Sequence variants of a minibinder against urease accessory protein UreE

The target was urease accessory protein UreE from Sphingobacterium.

Target sequence: MLYISDNNYTDIPSGIAEELVYMEWYEVRKTLLERETSTGRMIRIQRESGEYLNEGQVVHLDDNYAVRLYIKPCDCIILHSKDAQMAGQFCFDVGNRHLPVFCLNEASFAVAYDGRLYSALSAKYTGHIELTSARLLPDQALHMFRKNKISV

Starting binder sequence: GSEEQEAIDRKVMEAFRKKVEEAVAEVRKGNEKESRKLLQQGLDLLEKRVEENPAFYNIASGYISTSKAILRLKTGLDEGLELLLEAVRQ

This is the structural model for those sequences.
């Protein structure tokens, strides 16, 4: 079992073998995860920080290998529009449902697929909605849920 | 307790509304840079309050997402702000 904490390495030296840890987009805020890497290595991620894990983050590095985070693609509802009124309305609708909205680029806004949500958004934004596979990255989130900021 | 937090939340929403109104006034004058600055200030008020009182997210989430979307777009600042103003006045 390889233990991983709040370490974040910036670069991997040339010649170091890389392994991937695959994560769902909604798992990047979890403080405890057990996963098998791309080579079958068992790892335990246990963090005290409320910081999100980031795509491509190097969470382990030694002289023999590195472990890099890979956020898996998921089905996404994507609004395609450069119209600020339409984009604003879409982000308001999704935000009010307390769902994270991801800005993929200056003309594309995404939310994770849900069948009822897809039906509603497709009806409202006719011709501007695409259902496709994409990676939802923390850096693209307009607002991420701040669960780790809630104190008891 | 809870009533005190709700009163603060309402004051924060009022302050946000005022920033949006000011941003609309500036964009109507053609002052896009100042308008974006004012909207950013309003957004900062909302995000700061969510950090202080996470339950505020239930009220603010749509406004935060919409404000950030408007700030990310190169054009249509006036249309986006008018939408946001209409939403916050309801």
């Amino acid at each position: 079992m390889l233990y991983i904490s709040d370490n974040n390495y910036t670069d991997i030296p040339s010649g170091i073998a890389e392994e991937l840890v695959y994560m769902e987009w909604y798992e990047v805020r979890k403080t405890l995860l057990e996963r098998e890497t791309s080579t079958g290595r068992m790892i335990r991620i246990q963090r005290e920080s409320g910081e999100y894990l980031n795509e491509g983050q190097v969470v382990h590095l030694d002289d023999n290998y590195a472990v890099r985070l890979y956020i898996k693609p998921c089905d996404c509802i994507i609004l395609h529009s450069k119209d600020a009124q339409m984009a604003g309305q879409f982000c308001f609708d999704v935000g009010n449902r307390h769902l994270p909205v991801f800005c993929l680029n200056e003309a594309s806004f995404a939310v994770a697929y849900d069948g009822r949500l897809y039906s509603a958004l497709s009806a409202k934004y006719t011709g501007h909605i695409e259902l496709t596979s994409a990676r939802l990255l923390p850096d693209q989130a307009l607002h991420m849920f701040r669960k780790n900021k809630i104190s008891v | 307790g809870s009533e005190e937090q709700e009163a603060i939340d309402r004051k924060v929403m009022e302050a946000f509304r005022k920033k949006v109104e000011e941003a609309v006034a500036e964009v109507r004058k053609g002052n896009e840079k100042e308008s974006r600055k004012l909207l950013q200030q309003g957004l900062d008020l909302l995000e700061k309050r969510v950090e202080e009182n996470p339950a505020f997210y239930n009220i603010a989430s749509g406004y935060i997402s919409t404000s950030k979307a408007i700030l990310r777009l190169k054009t249509g600042l006036d249309e986006g702000l008018e939408l946001l103003l209409e939403a916050v006045r309801q």

All structures and binding outcomes were predicted from a modelled interface, not measured.

Round 1. The binder mutation Y63->M replaced a helix 3 tyrosine that lay against target F92. The variant was predicted to bind the target less readily, and the starting design remained the template. Methionine only grazed F92, and binder L83 lost contact with target Q85. A broad aromatic ring probably covered the target phenylalanine better than a narrow, flexible chain.

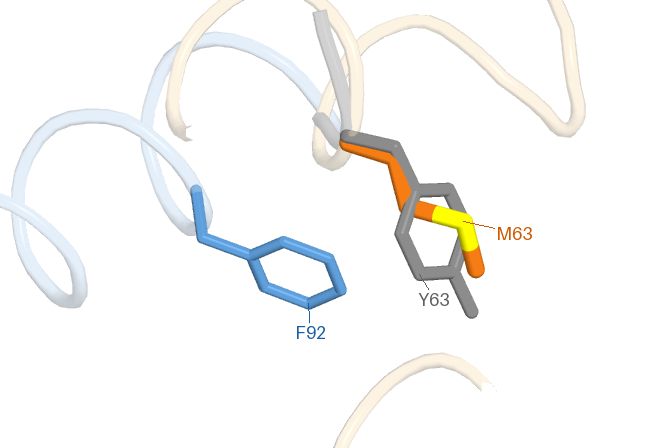
Binder Y63->M beside target F92, with the old side chain in gray, the new one in orange and the target in blue. In every panel, a dashed line is a polar contact in that particular model; the discussion ignores those that don't recur across predictions.

Round 2. S65->T added a methyl group to a helix 3 serine that touched target C91. On this prediction, the mutation made binding much stronger, and the variant became the template. Threonine kept the C91 contact and also reached target V101 and L142. The methyl group likely filled a small hydrophobic space among these residues, outweighing a lost contact between binder L83 and target Q85.

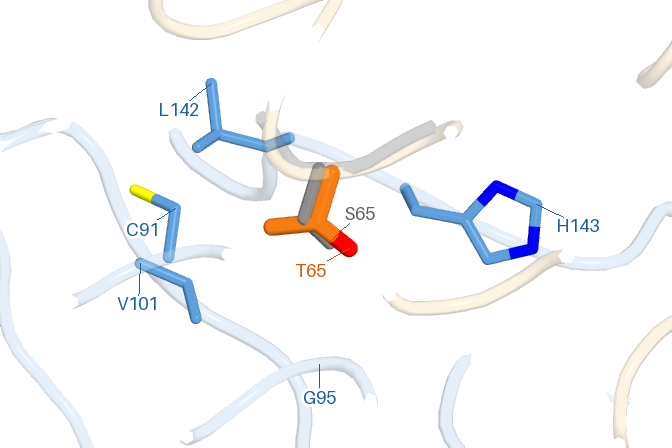
Binder S65->T with target C91, G95, V101, L142 and H143.

Round 3. P54->A removed a helix 3 proline that had no consistent contact with the target. Checked in silico, the mutation looked neutral, and it was not retained. Alanine did not engage the target either, suggesting that this position lay outside the binding surface.

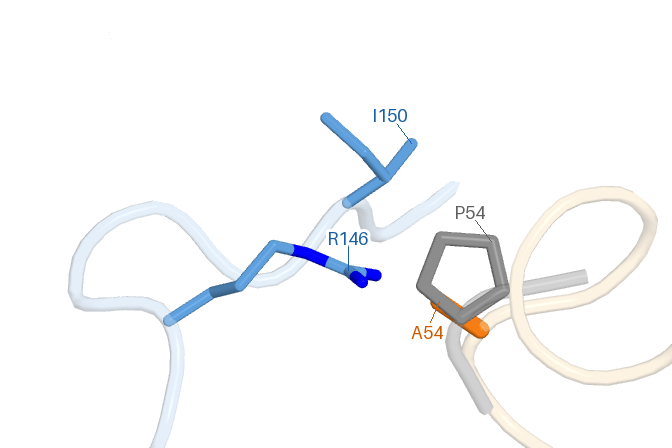
Binder P54->A with target R146 and I150.

Round 4. G62->Y placed a large side chain on helix 3, where glycine had formed a backbone hydrogen bond to target N96. Against the template, the variant lost heavily on predicted affinity and was set aside. It could not be placed reliably on the target, so its contacts were unknown. The helix probably ran too close to the target here to accommodate a tyrosine ring.

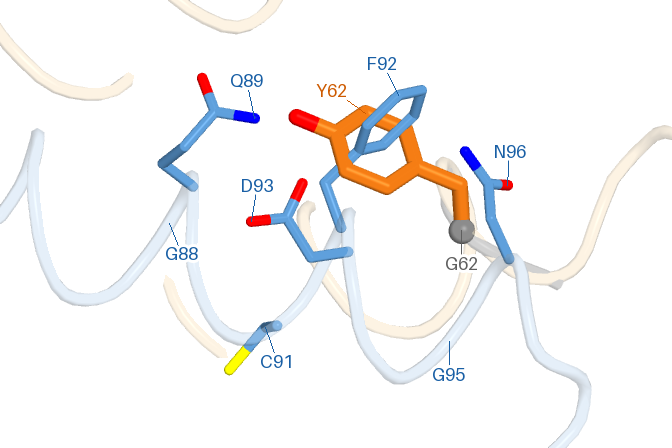
Binder G62->Y, laid onto the template's pose, with target residues including F92, G95 and N96.

Round 5. K74->R and L83->H were made together. In the template, loop residue K74 formed a salt bridge with target E106, and L83 in helix 4 rested against target G88 and Q89. With both mutations, the binder was expected to bind far less tightly, and neither was kept. Both new residues retained these partners, and binder K68 gained a hydrogen bond to target H143, so the contacts did not explain the loss. Partly burying a polar histidine may have been costly, but neither mutation was tested alone.

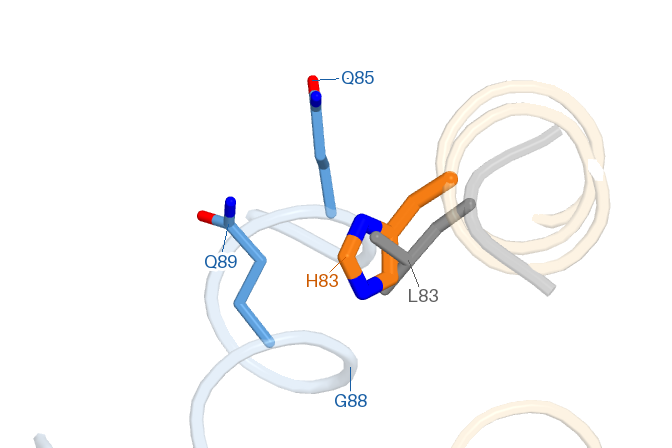
Binder L83->H with target Q85, G88 and Q89.

Round 6. S61->G removed a helix 3 side chain that hydrogen-bonded to the backbone of target G95. Relative to the template, the mutation did not appreciably alter the modelled association, and serine was retained. Glycine only brushed target G95 and N96. Elsewhere, binder K68 gained a hydrogen bond to target H143, and binder L73 lost contact with target F109. The serine's bond was apparently either worth little or compensated.

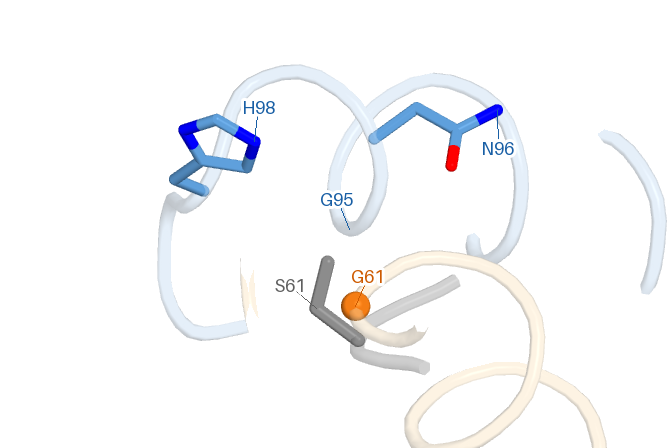
Binder S61->G with target G95, N96 and H98.

Round 7. A69->F in helix 3 was combined with L77->Y in helix 4. The alanine had touched target C91, whereas the leucine had no persistent target contact. The variant was predicted to bind more readily, and both mutations entered the template. F69 contacted target A84, A87, G88, C91 and F109, while Y77 stayed unengaged. Binder E79 and L83 gained contacts with target Q85, although binder T66, L73 and K74 each lost an interaction. The phenyl ring plausibly filled a hollow lined by small target residues, but its effect was not separated from that of Y77.

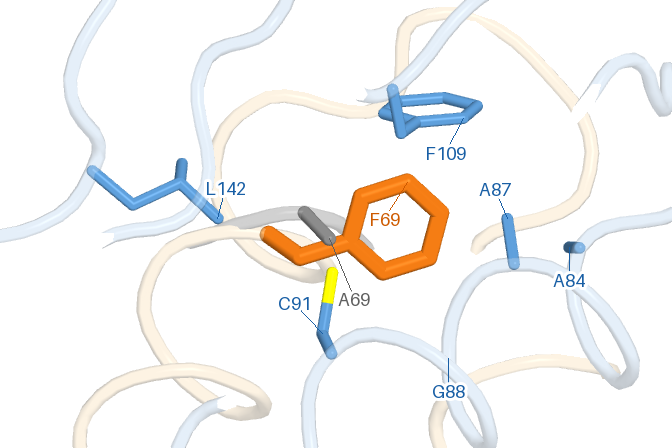
Binder A69->F with target A84, A87, G88, C91, F109 and L142.

Round 8. A87->L enlarged a binder residue in helix 4 that touched target F92. The prediction indicated stronger binding, and the mutation was carried forward. Leucine had the same partner and probably buried more of its ring. Contacts also shifted along helix 3: binder Y57 gained hydrogen bonds to target H98 and H143, and binder S61 reached target F145. Packing around H98 was lost, as was a hydrogen bond from binder K68 to the target L142 backbone, so the net effect may not have been purely local.

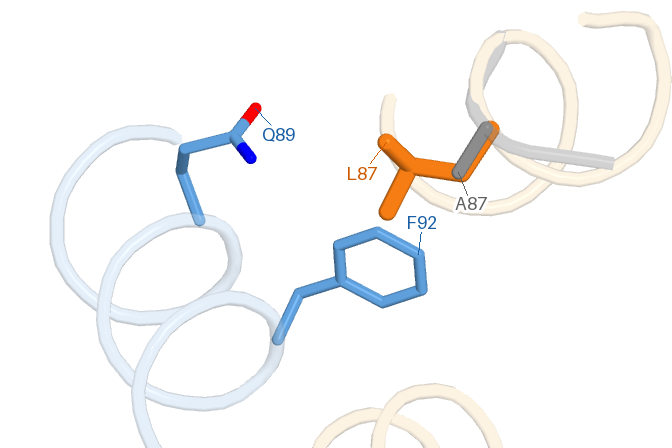
Binder A87->L with target Q89 and F92.

Round 9. E79->R reversed the charge of a helix 4 residue that made a backbone hydrogen bond to target Q85. In silico, the variant looked about as good as the template, which was kept. Arginine preserved that bond, lay against target A84 and Q85, and formed a salt bridge with target D83. The cost of desolvating and ordering a long, charged side chain may have cancelled the value of these additions.

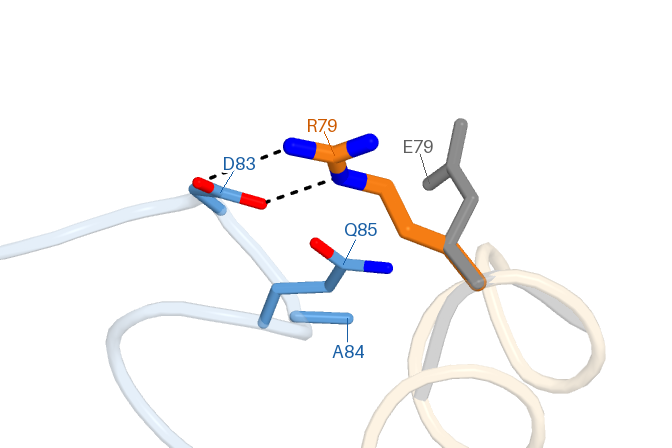
Binder E79->R with target D83, A84 and Q85.

Round 10. L73->M changed a loop leucine in marginal contact with target A84. The variant roughly tied with the template on computed affinity and was not adopted. Methionine met A84 more fully, and binder T65 reached target G95. However, binder F69 lost its own contact with A84, and the salt bridge between binder K74 and target E106 disappeared. The gains and losses appeared to balance.

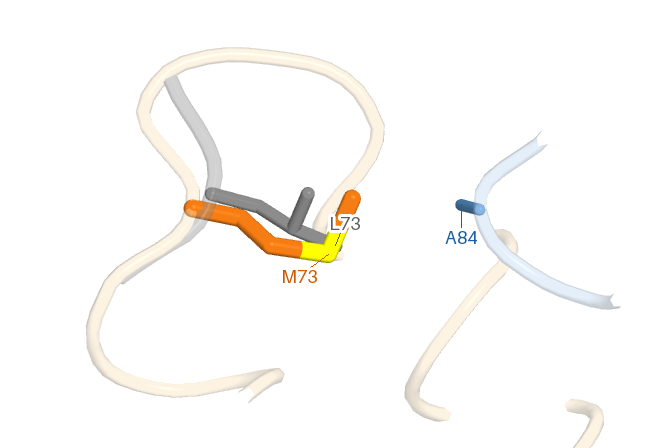
Binder L73->M with target A84.

Round 11. Y57->T and K68->L were introduced together in helix 3. The tyrosine had hydrogen-bonded to target H98 and H143 and lain against H143 and F145; the lysine had touched target L142 and H143, hydrogen-bonding to the latter. With this pair, the binder was expected to bind about as tightly, and the template was unchanged. T57 contacted only H98, while L68 kept both neighbours without the hydrogen bond. These polar bonds may have offered little over bonds to water, although opposing effects of the two mutations could not be excluded.

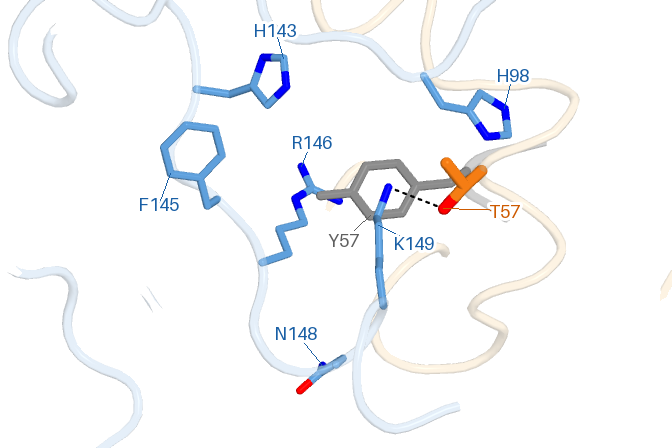
Binder Y57->T with target residues including H98, H143 and F145.

Round 12. L83->M replaced the helix 4 leucine that now touched target Q85, G88 and Q89. The mutation left the predicted association essentially unaltered and was not carried forward. Methionine retained Q85 and G88 but lost Q89. A nonpolar side chain of similar size therefore seemed sufficient, consistent with, though not proof of, a penalty for histidine in round 5.

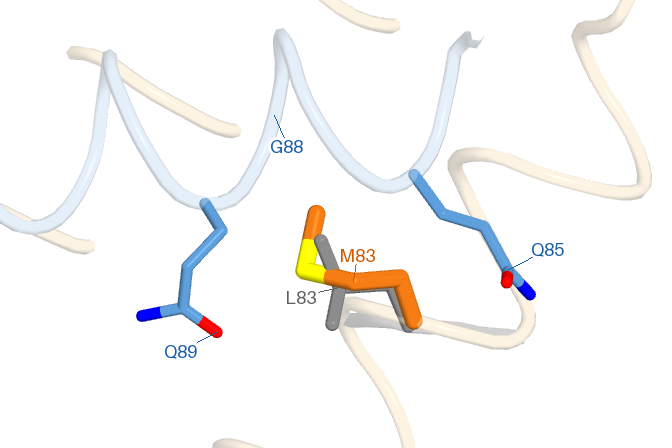
Binder L83->M with target Q85, G88 and Q89.

Round 13. G62->P altered the helix 3 glycine with the backbone hydrogen bond to target N96. The variant was predicted to bind much as before, so glycine stayed. Proline lacked that bond but nestled against target F92, G95 and N96. Nearby, binder Y57 lost its hydrogen bonds, while binder N58 gained one to target H98. The compact proline ring apparently fitted where tyrosine had not, with its added packing perhaps offset by strain in the helix.

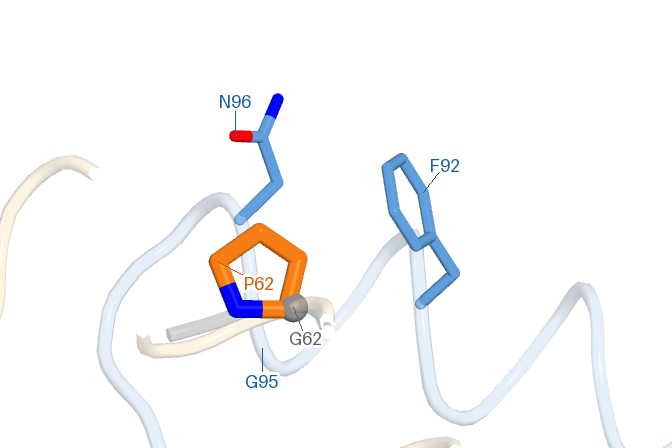
Binder G62->P with target F92, G95 and N96.

Round 14. R72->P replaced an arginine at the end of helix 3 that hydrogen-bonded to the backbone of target A141 and touched target L142. On this prediction, binding was little different, and the template stood. Proline made no lasting target contact. Binder K74 also lost its salt bridge to target E106, while binder T65 gained contact with target G95. Tolerance of these losses suggested that this edge of the interface contributed little.

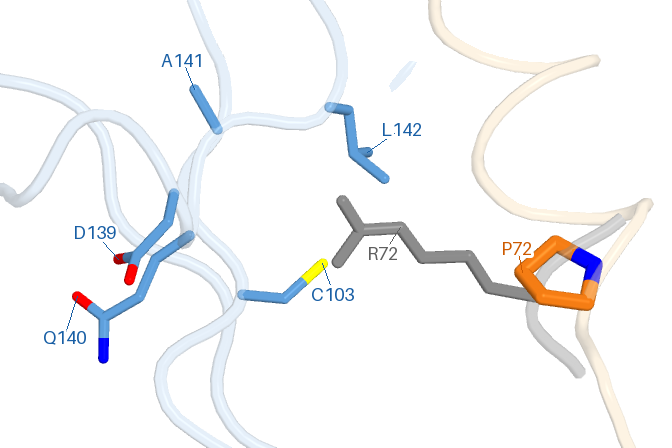
Binder R72->P with target C103, D139, Q140, A141 and L142.

Round 15. G1->S was paired with K68->Y. The N-terminal glycine had no regular target partner, whereas the helix 3 lysine lay against target L142 and H143 and hydrogen-bonded to H143. Assessed computationally, the pair looked like neither a gain nor a loss, and it was not kept. S1 remained free, and Y68 kept both neighbours without the hydrogen bond. Binder T65 traded target L142 for G95, and binder Y57 lost its bond to target H98. As with leucine in round 11, nonpolar contact at position 68 seemed adequate.

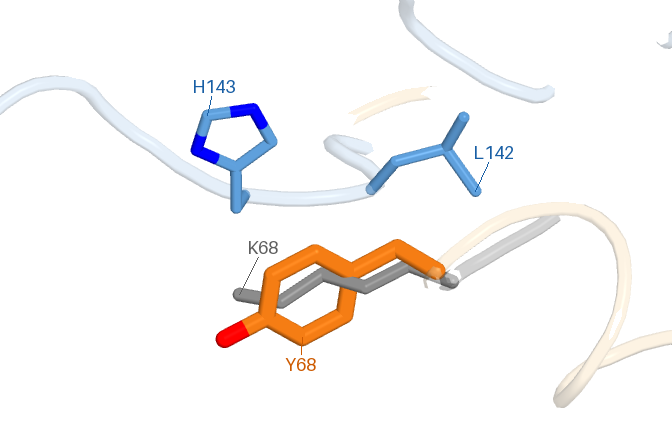
Binder K68->Y with target L142 and H143.

Round 16. E79->Q removed the charge from the helix 4 glutamate that formed a backbone hydrogen bond to target Q85. Against the template, the variant was about level on predicted affinity, and glutamate was retained. Glutamine made the same bond. Together with the arginine variant, this suggested that side-chain charge mattered little here.

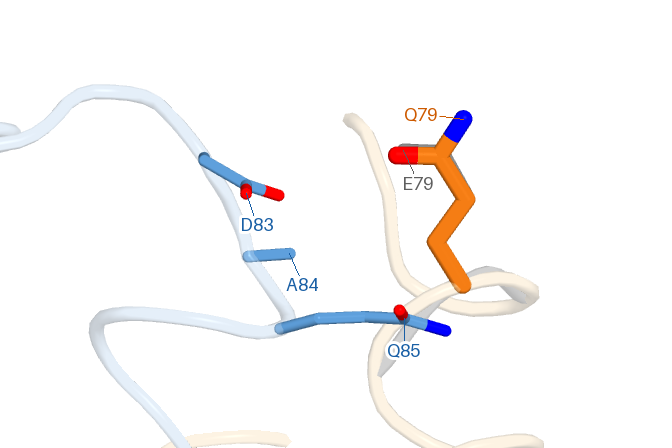
Binder E79->Q with target D83, A84 and Q85.

The best design was the template established in round 8, which carried S65->T, A69->F, L77->Y and A87->L. It was predicted to bind far more strongly than the starting design, and its interface was modelled with confidence.

Final binder sequence: GSEEQEAIDRKVMEAFRKKVEEAVAEVRKGNEKESRKLLQQGLDLLEKRVEENPAFYNIASGYITTSKFILRLKTGYDEGLELLLELVRQ

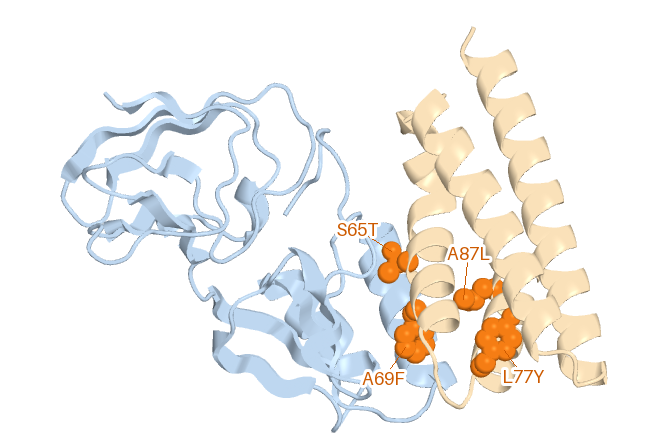
The final complex, with the target in pale blue, the binder in pale orange and the side chains that differ from the start as orange spheres.

Overall, the predictions favored close nonpolar packing of binder helices 3 and 4 against the target's helical surface from A84 to N96 and the neighbouring V101, F109 and L142. At binder position 65, they strongly preferred threonine to serine for the space among target C91, V101 and L142. Target F92 was best served by an aromatic residue at binder position 63 and by leucine rather than alanine at position 87. They also favored phenylalanine at binder position 69, against target A84, A87, G88, C91 and F109, although it was tested only alongside Y77.

The predictions further favored a compact residue, glycine or proline, at binder position 62, and accepted leucine or methionine at position 83. They argued against a bulky ring at 62, methionine at 63, and the combination of R74 with H83. Binder positions 57, 61, 68, 72 and 79 tolerated the substitutions tried, and gaining or losing polar bonds there brought no clear change. In these models, the target rewarded well-fitted hydrophobic side chains more than additional hydrogen bonds or salt bridges.